Client: The target is a DUF3850 domain-containing protein from Pseudomonadota, possibly just one domain of it.

Its sequence is: MRLCLSRKKSMNTRPKSGDNERRFVRLFESKAPEIHLLGKRRFWTGDVEISVDQSFADEGIEYLVEIDSANMAKLLVGQYVLLNQVRGRGTAAYFLVVHAYQNYNPMRTVHNLQLVNEQLYNGNGIPFGAIHLNALANWEGGIPGLIKLACTI

The starting minibinder is: MRIRFAHLDGYPPEYQNIYRMLAFFYAHGQITEEELRRRVRRAMPGESEELVERMIRDILEDASQ

Structure prediction before any mutation:
């Protein structure tokens, strides 16, 4: 069993979406203080635009982070497709989805993105992972540690 | 391009995510071998040089298919 399964925190209320992004930012600044979060990242071509909530760079890799407070997994599929089409895949990128919806299983996102990557990109789409915000309590620090915790494949 | 991961299952699960990601970037020409080596060392703090070098070699072999 992979350590991708989140541990439920005993919370029955949903915080506002901005609250979850702020929680992520505070945790990130504590656990990876050597990396400067660059905030929202936007890409466009012609009339088409796609964005992610947070971004950072580490040794030439662009990390694209979506903090998702909703239970609408299909929107992440569209976001992934648009990232592949609009940003493109010519330079190194990694797509990380941080789920905050209560009891959301990140493997749901991983399976959806895996199907898209296999069927549309023959496995050559932007690499990705997903994790629940609550599971970041196990993050010991540093960007490699974050990637080690993410669910993927 | 499709990477076959011949050696992945021999590594602890915590390193497999890093393995796959770095192999992908190397195979697509997005990082150099020198960058790969630095990233593996950074991801494996406290591990023996023997294990680190084996992981680098395995990634290079898998990504060069």
């Amino acid at each position: 069993m992979r350590l991708c399964l989140s541990r439920k925190k005993s919370m029955n209320t949903r915080p506002k979406s901005g609250d979850n992004e702020r929680r992520f930012v505070r945790l990130f600044e504590s656990k990876a203080p050597e990396i400067h979060l660059l905030g929202k990242r936007r890409f466009w071509t012609g009339d088409v635009e796609i964005s992610v909530d947070q971004s950072f760079a580490d040794e030439g890799i662009e990390y694209l982070v979506e903090i998702d407070s909703a239970n609408m997994a299909k929107l992440l599929v569209g976001q992934y497709v648009l990232l592949n089409q609009v940003r493109g895949r010519g330079t190194a990128a990694y797509f990380l989805v941080v789920h905050a919806y209560q009891n959301y299983n990140p493997m749901r996102t991983v399976h959806n993105l895996q199907l898209v990557n296999e069927q549309l990109y023959n496995g050559n789409g932007i690499p990705f992972g997903a994790i629940h915000l609550n599971a970041l309590a196990n993050w010991e620090g540093g960007i490699p540690g974050l990637i080690k915790l993410a669910c993927t494949i | 391009m499709r990477i076959r991961f011949a050696h992945l299952d021999g590594y602890p699960p915590e390193y497999q995510n890093i393995y796959r990601m770095l192999a992908f970037f190397y195979a697509h020409g997005q990082i150099t071998e020198e960058e790969l080596r630095r990233r593996v060392r950074r991801a494996m703090p406290g591990e023996s040089e023997e294990l680190v070098e084996r992981m680098i070699r395995d990634i290079l072999e898998d990504a060069s298919q």

What is the site like?

Consultant: It includes nonpolar target residues such as Ile61, Tyr94, Pro127, Pro144 and Ile147, along with charged ones: Asp58, Glu59, Glu118 and Lys148. The binder meets it with two helices and nearby loops. All structures and binding changes here come from a computational model, not from measurement.

Client: The first round changes binder helix 1. True or false: relative to the starting design, F24H would favor binding.

Consultant: False; it is predicted to disfavor binding strongly. The binder's Phe24 rests against the target's Asn124 and Pro127, and histidine reaches the same residues. Its ring is smaller and more polar, though, so it probably covers the nonpolar proline less well. The starting design remains the running best.

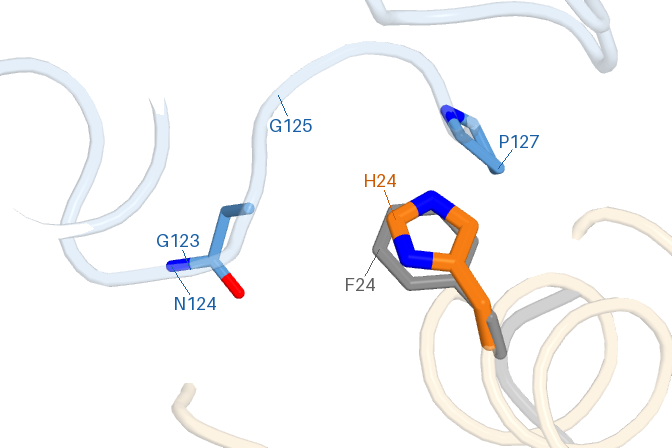
F24H beside the target's Asn124, Gly125 and Pro127, with the old side chain gray, the new one orange and target residues blue. The close-ups each come from a single predicted structure, whose polar contacts are dashed; the text goes by what most predictions agree on, which may be fewer bonds.

Client: Would R2E, near the binder's N-terminus, together with R42V in helix 2, likely compromise its hold?

Consultant: Yes, likely by a wide margin. The binder's Arg2 forms a salt bridge with the target's Glu118, while its Arg42 pairs with Asp58 and Glu59 and touches Pro144. The variant has no reliably modelled pose. Removing positive charge opposite these acids is a plausible cause, but neither mutation can be blamed individually.

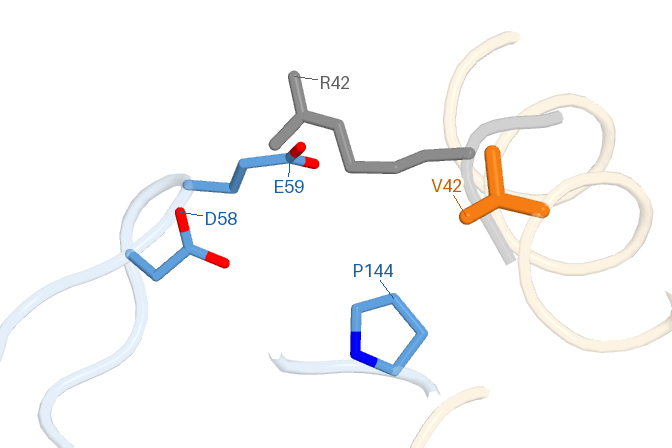
R42V with the target's Asp58, Glu59 and Pro144.

Client: Sort E47H, in a binder loop, into one of three bins: stronger binder, weaker binder, or no change.

Consultant: Weaker binder, by prediction. Neither glutamate nor histidine keeps a steady contact with the target here, so the contacts leave the loss unexplained.

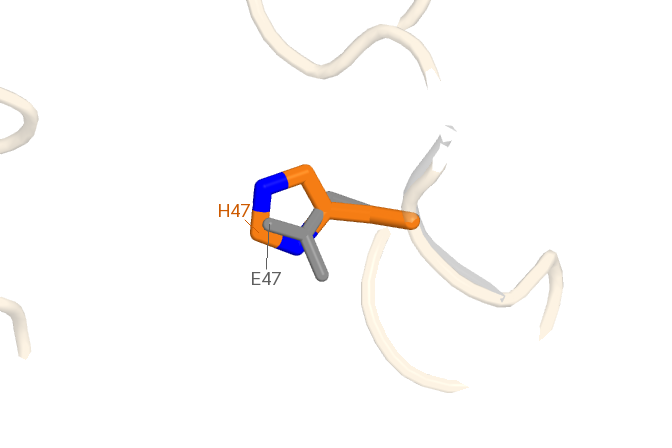
E47H, with no target residue near enough to draw.

Client: Would a variant with E14D and F24Y, both in helix 1, bind less well than the running best?

Consultant: Yes, it is expected to bind much less well. The binder's Glu14 only grazes the target's Lys148, and its Phe24 lies on Asn124 and Pro127. Aspartate shortens the first side chain, and tyrosine adds a hydroxyl to the second. As with histidine, a more polar ring may suit that patch poorly, but the pose is uncertain and the two effects cannot be separated.

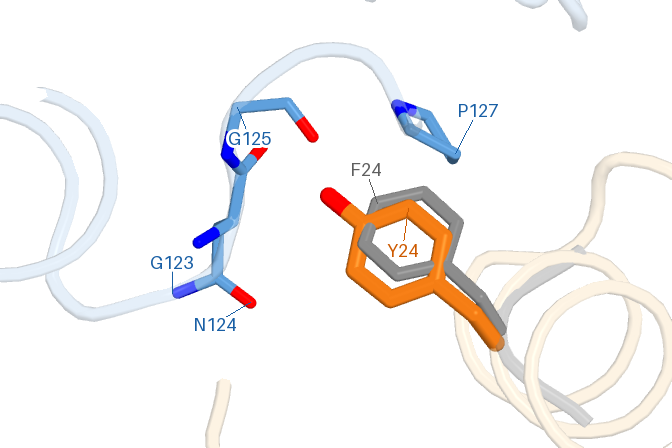
F24Y, laid onto the earlier design's pose, with the target's Asn124, Gly125 and Pro127.

Client: True or false: relative to the running best, R2K with E14R would favor binding.

Consultant: False; the pair is predicted to disfavor it heavily. Lysine keeps the charge that the binder's Arg2 offers the target's Glu118, but with less reach and fewer hydrogen-bonding options. Arginine at 14 might put a like charge near the target's Lys148. Either could matter, and no dependable pose emerges to tell us which.

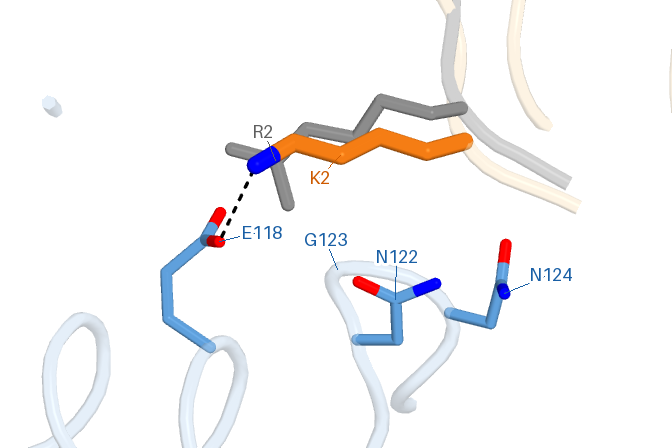
R2K with the target's Glu118, Asn122 and Asn124.

Client: Would I3H, in the N-terminal loop, likely compromise the hold?

Consultant: Yes, it would probably loosen it. Neither residue at position 3 steadily touches the target, but the neighboring Arg2 loses its salt bridge to the target's Glu118. Isoleucine may help position that end of the binder.

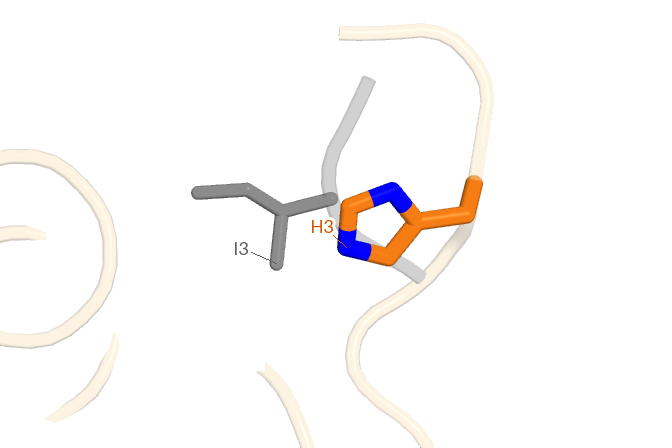
I3H, with the old binder laid onto the new pose and no target residue near enough to draw.

Client: Which bin takes I31S, in the loop between the helices, combined with E35Q in helix 2: stronger, weaker, or no change?

Consultant: Stronger binder, in the prediction. Neither position has a lasting target contact before or after. Nearby, the binder's Arg38 now leans on the target's Glu59 and forms a salt bridge with it, while Arg39 gives up its own bridge to Glu59 and Arg42 leaves Pro144.

Removing an acid may make helix 2 more welcome beside the target's acidic patch, or serine may let the helix settle differently. Neither mutation is tested alone, so both carry forward in the new running best.

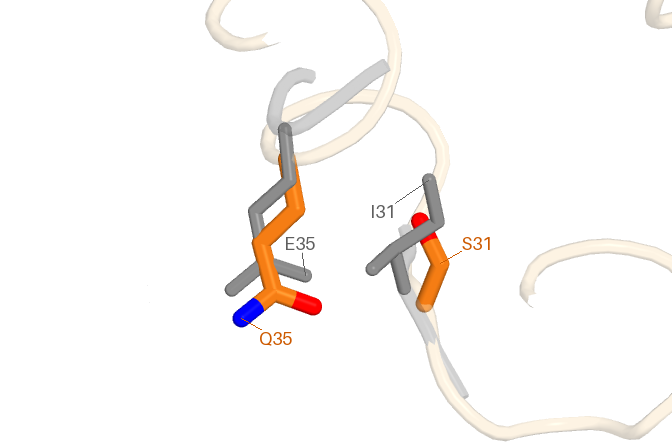
I31S and E35Q, with no target residue close enough to show.

Client: Would the M21I variant, changed in helix 1, bind less well than the running best?

Consultant: Yes, less well, according to the model. The binder's Met21 nestles against the target's Tyr94 and Ile147, whereas isoleucine keeps only Tyr94. The binder's Asn17 also loses its hydrogen bond to the Lys148 backbone, and Ile18 comes off Pro144. Both side chains are hydrophobic, so methionine's length and flexibility seem to matter.

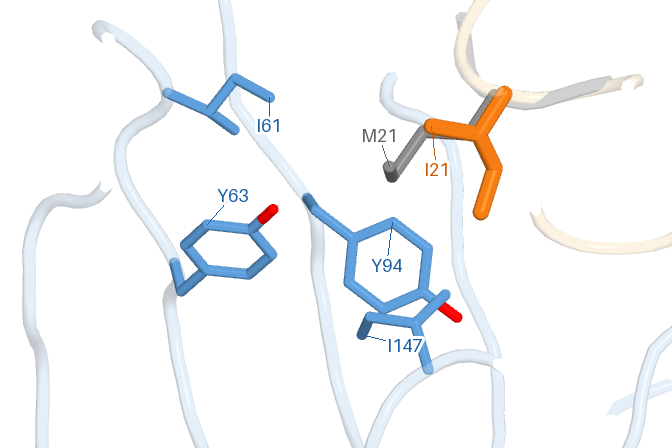
M21I among the target's Ile61, Tyr63, Tyr94 and Ile147.

Client: True or false: R42K would favor binding over the running best.

Consultant: False; predicted binding is essentially unaffected. Lysine preserves Arg42's salt bridges to the target's Asp58 and Glu59 and still lies against Glu59, although the binder's Arg38 no longer does. Either long, positive side chain appears to serve. Arginine stays.

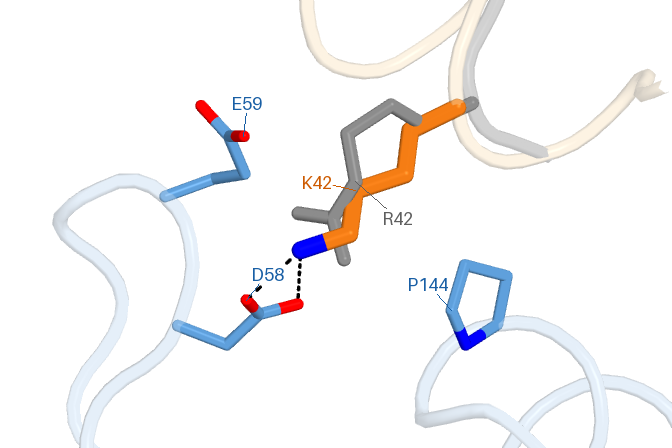
R42K with the target's Asp58, Glu59 and Pro144.

Client: Would R2H plus Q30W, in the loop after helix 1, likely compromise the hold?

Consultant: Yes, a severe loss is predicted. In the running best, Arg2 pairs with the target's Glu118 and both touches and hydrogen-bonds to Asn122. Histidine merely touches Asn122. The binder's Gln30 hydrogen-bonds to the backbone of the target's Arg89 and rests on Thr91 and Ala92. Tryptophan spreads from Arg89 through Ala92 and bonds to the Gly90 backbone instead.

Broader contact therefore need not mean better predicted binding. The lost salt bridge is a suspect, but tryptophan may contribute too.

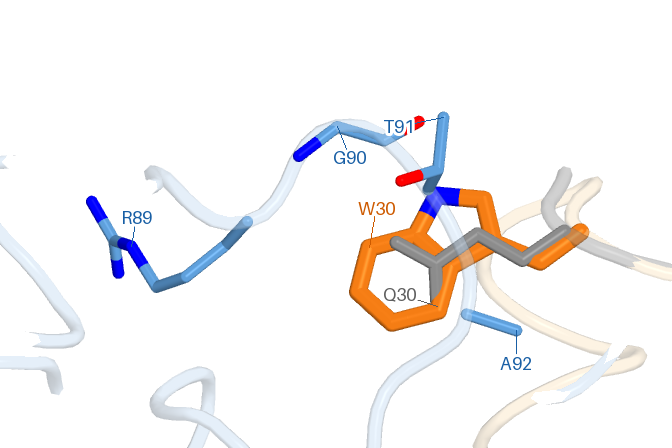
Q30W against the target's Arg89, Gly90, Thr91 and Ala92.

Client: Sort M1K, at the binder's tip: stronger, weaker, or no change?

Consultant: No change to speak of in the prediction. Met1 only brushes the target's Asn122 and Asn124, and lysine just brushes Asn124. There seems little to gain or lose, and methionine stays.

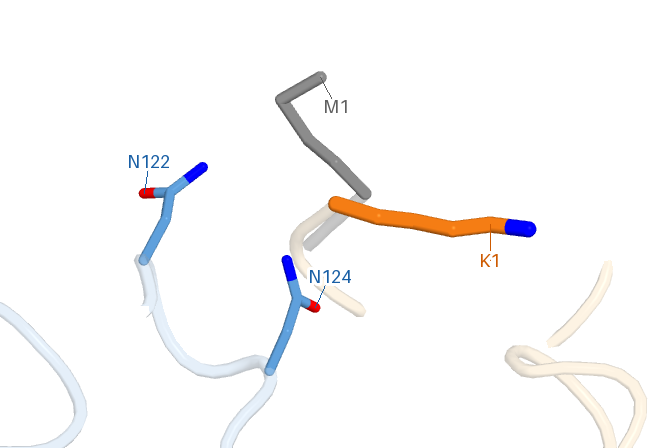
M1K near the target's Asn122 and Asn124.

Client: Would the M1E variant bind less well than the running best?

Consultant: No, it is expected to bind about as well. Glutamate likewise only skims the target's Asn124. With either charge tolerated, this side chain probably contributes little. The running best is unchanged.

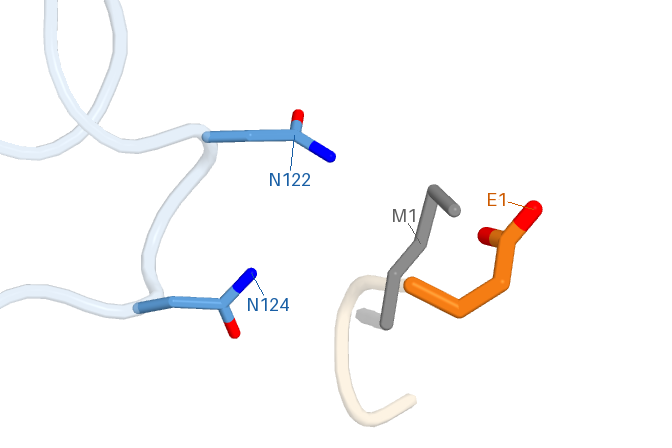
M1E near the target's Asn122 and Asn124.

Client: True or false: A43E, in helix 2, would favor binding.

Consultant: False; the model has it sharply disfavoring binding. The binder's Ala43 sits against the target's Pro144, and its backbone hydrogen-bonds to Lys148. Glutamate keeps the proline contact but loses that bond. In helix 1, Asn17 loses its bond to the Lys148 backbone, and Ile18 leaves Pro144 and Ile147.

The binder's Arg20 gains a backbone bond to the target's Ile153, and Arg42 returns to Pro144, without making up the loss. The larger side chain may wedge the surfaces apart.

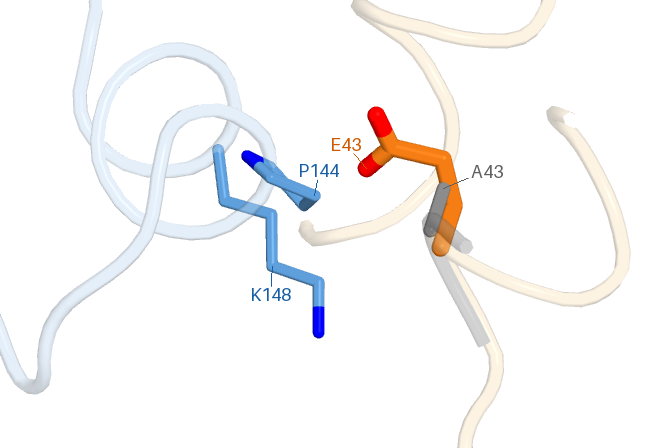
A43E with the target's Pro144 and Lys148.

Client: Would R2D with E14R likely compromise the hold?

Consultant: Yes, likely a great deal. Aspartate loses Arg2's links to the target's Glu118 and Asn122, leaving only a faint touch on Asn122. The binder's Glu14 lies against the target's Lys148 in the running best, while arginine scarcely reaches it. Both mutations could bring like charges together, so the blame cannot be divided.

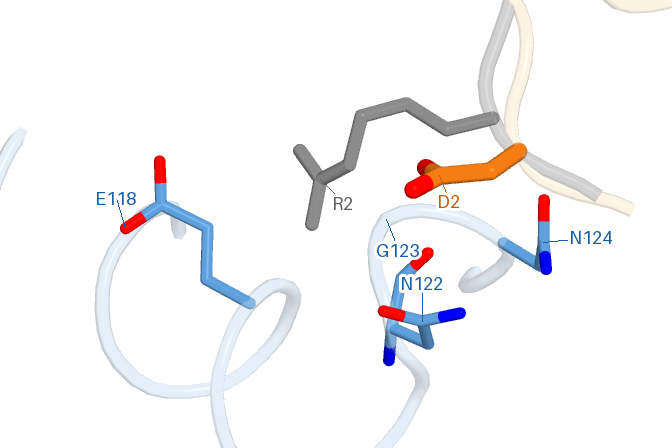
R2D with the target's Glu118, Asn122 and Asn124.

Client: Where does E14G belong: stronger binder, weaker binder, or no change?

Consultant: Stronger binder, as computed. Glycine gives up Glu14's packing against the target's Lys148 and hardly touches it, so the contacts do not explain the gain. Having no side chain, or a freer backbone, may help this part of helix 1 settle. E14G joins I31S and E35Q in the running best.

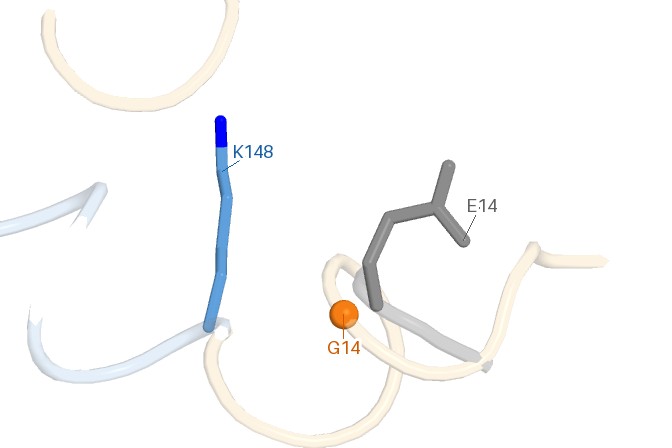
E14G near the target's Lys148.

Client: Would the Y15Q variant, also changed in helix 1, bind less well than the running best?

Consultant: No, about as well, the model suggests. The binder's Tyr15 leans on the target's Lys148, while glutamine makes only glancing contact. The aromatic ring apparently adds little here, but the swap brings no gain, so tyrosine stays.

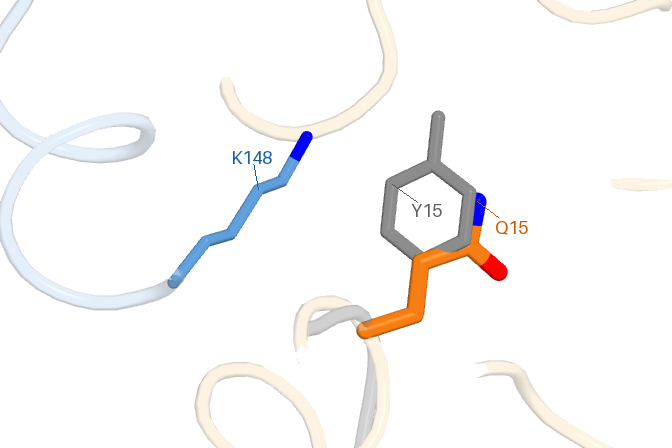
Y15Q near the target's Lys148.

Client: True or false: relative to the running best, A43I would favor binding.

Consultant: False; a large drop is predicted. Isoleucine keeps Ala43's contact with the target's Pro144 and its backbone bond to Lys148. However, the binder's Ile18 loses Pro144 and Lys148, and Met21 loses Ile147. A charged and a nonpolar replacement both disturb helix 1, which points to bulk as the problem.

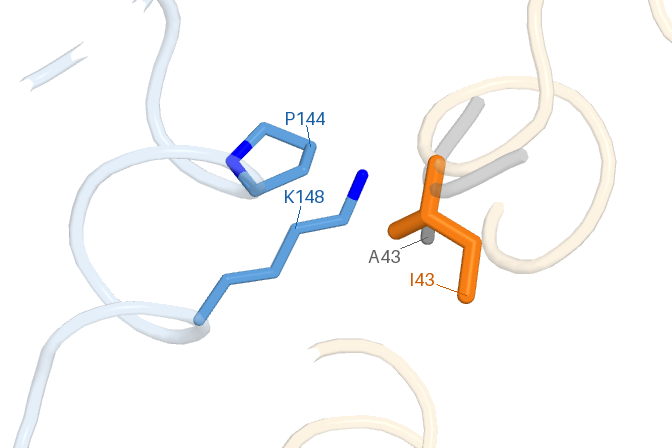
A43I with the target's Pro144 and Lys148.

Client: Which design is best overall?

Consultant: The one carrying E14G, I31S and E35Q. It is predicted to bind far better than the start, with a confidently modelled interface, although none of its new residues makes a firm target contact.

Its sequence is: MRIRFAHLDGYPPGYQNIYRMLAFFYAHGQSTEEQLRRRVRRAMPGESEELVERMIRDILEDASQ

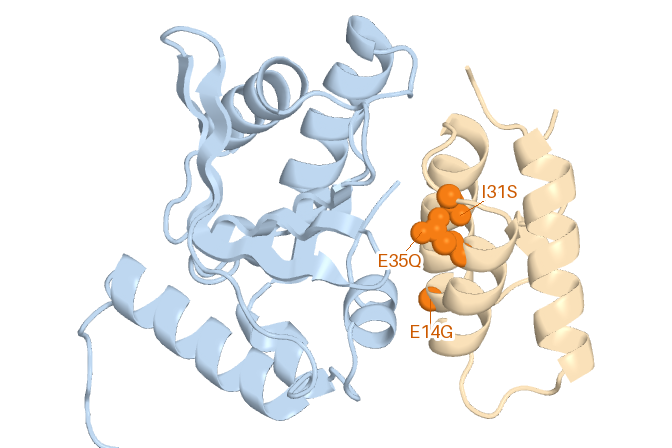
The whole final complex, with the target pale blue, the binder pale orange and the side chains that differ from the start as orange spheres.

Client: So what does this target want from a binder?

Consultant: The predictions favor a hydrophobic face on helix 1: phenylalanine at binder position 24 against the target's Pro127, and long, flexible methionine at 21 reaching Tyr94 and Ile147. The binder's Ile18 and Phe25 extend that face, and Asn17, His28 and Gln30 add hydrogen bonds, though none of these is tested alone.

They also favor positive side chains at 38, 39 and 42 facing the target's Asp58 and Glu59 patch, with lysine acceptable at 42. Arg2 opposite Glu118 looks worth keeping, although it is only ever replaced alongside another mutation. Position 43 should stay small, as alanine. Glycine suits 14, serine at 31 with glutamine at 35 helps as a pair, and positions 1 and 15 tolerate the changes tried.

The predictions argue against bulk at 43, isoleucine at 21, a more polar ring at 24, and histidine at 3 or 47, even though those two positions have no steady contact with the target.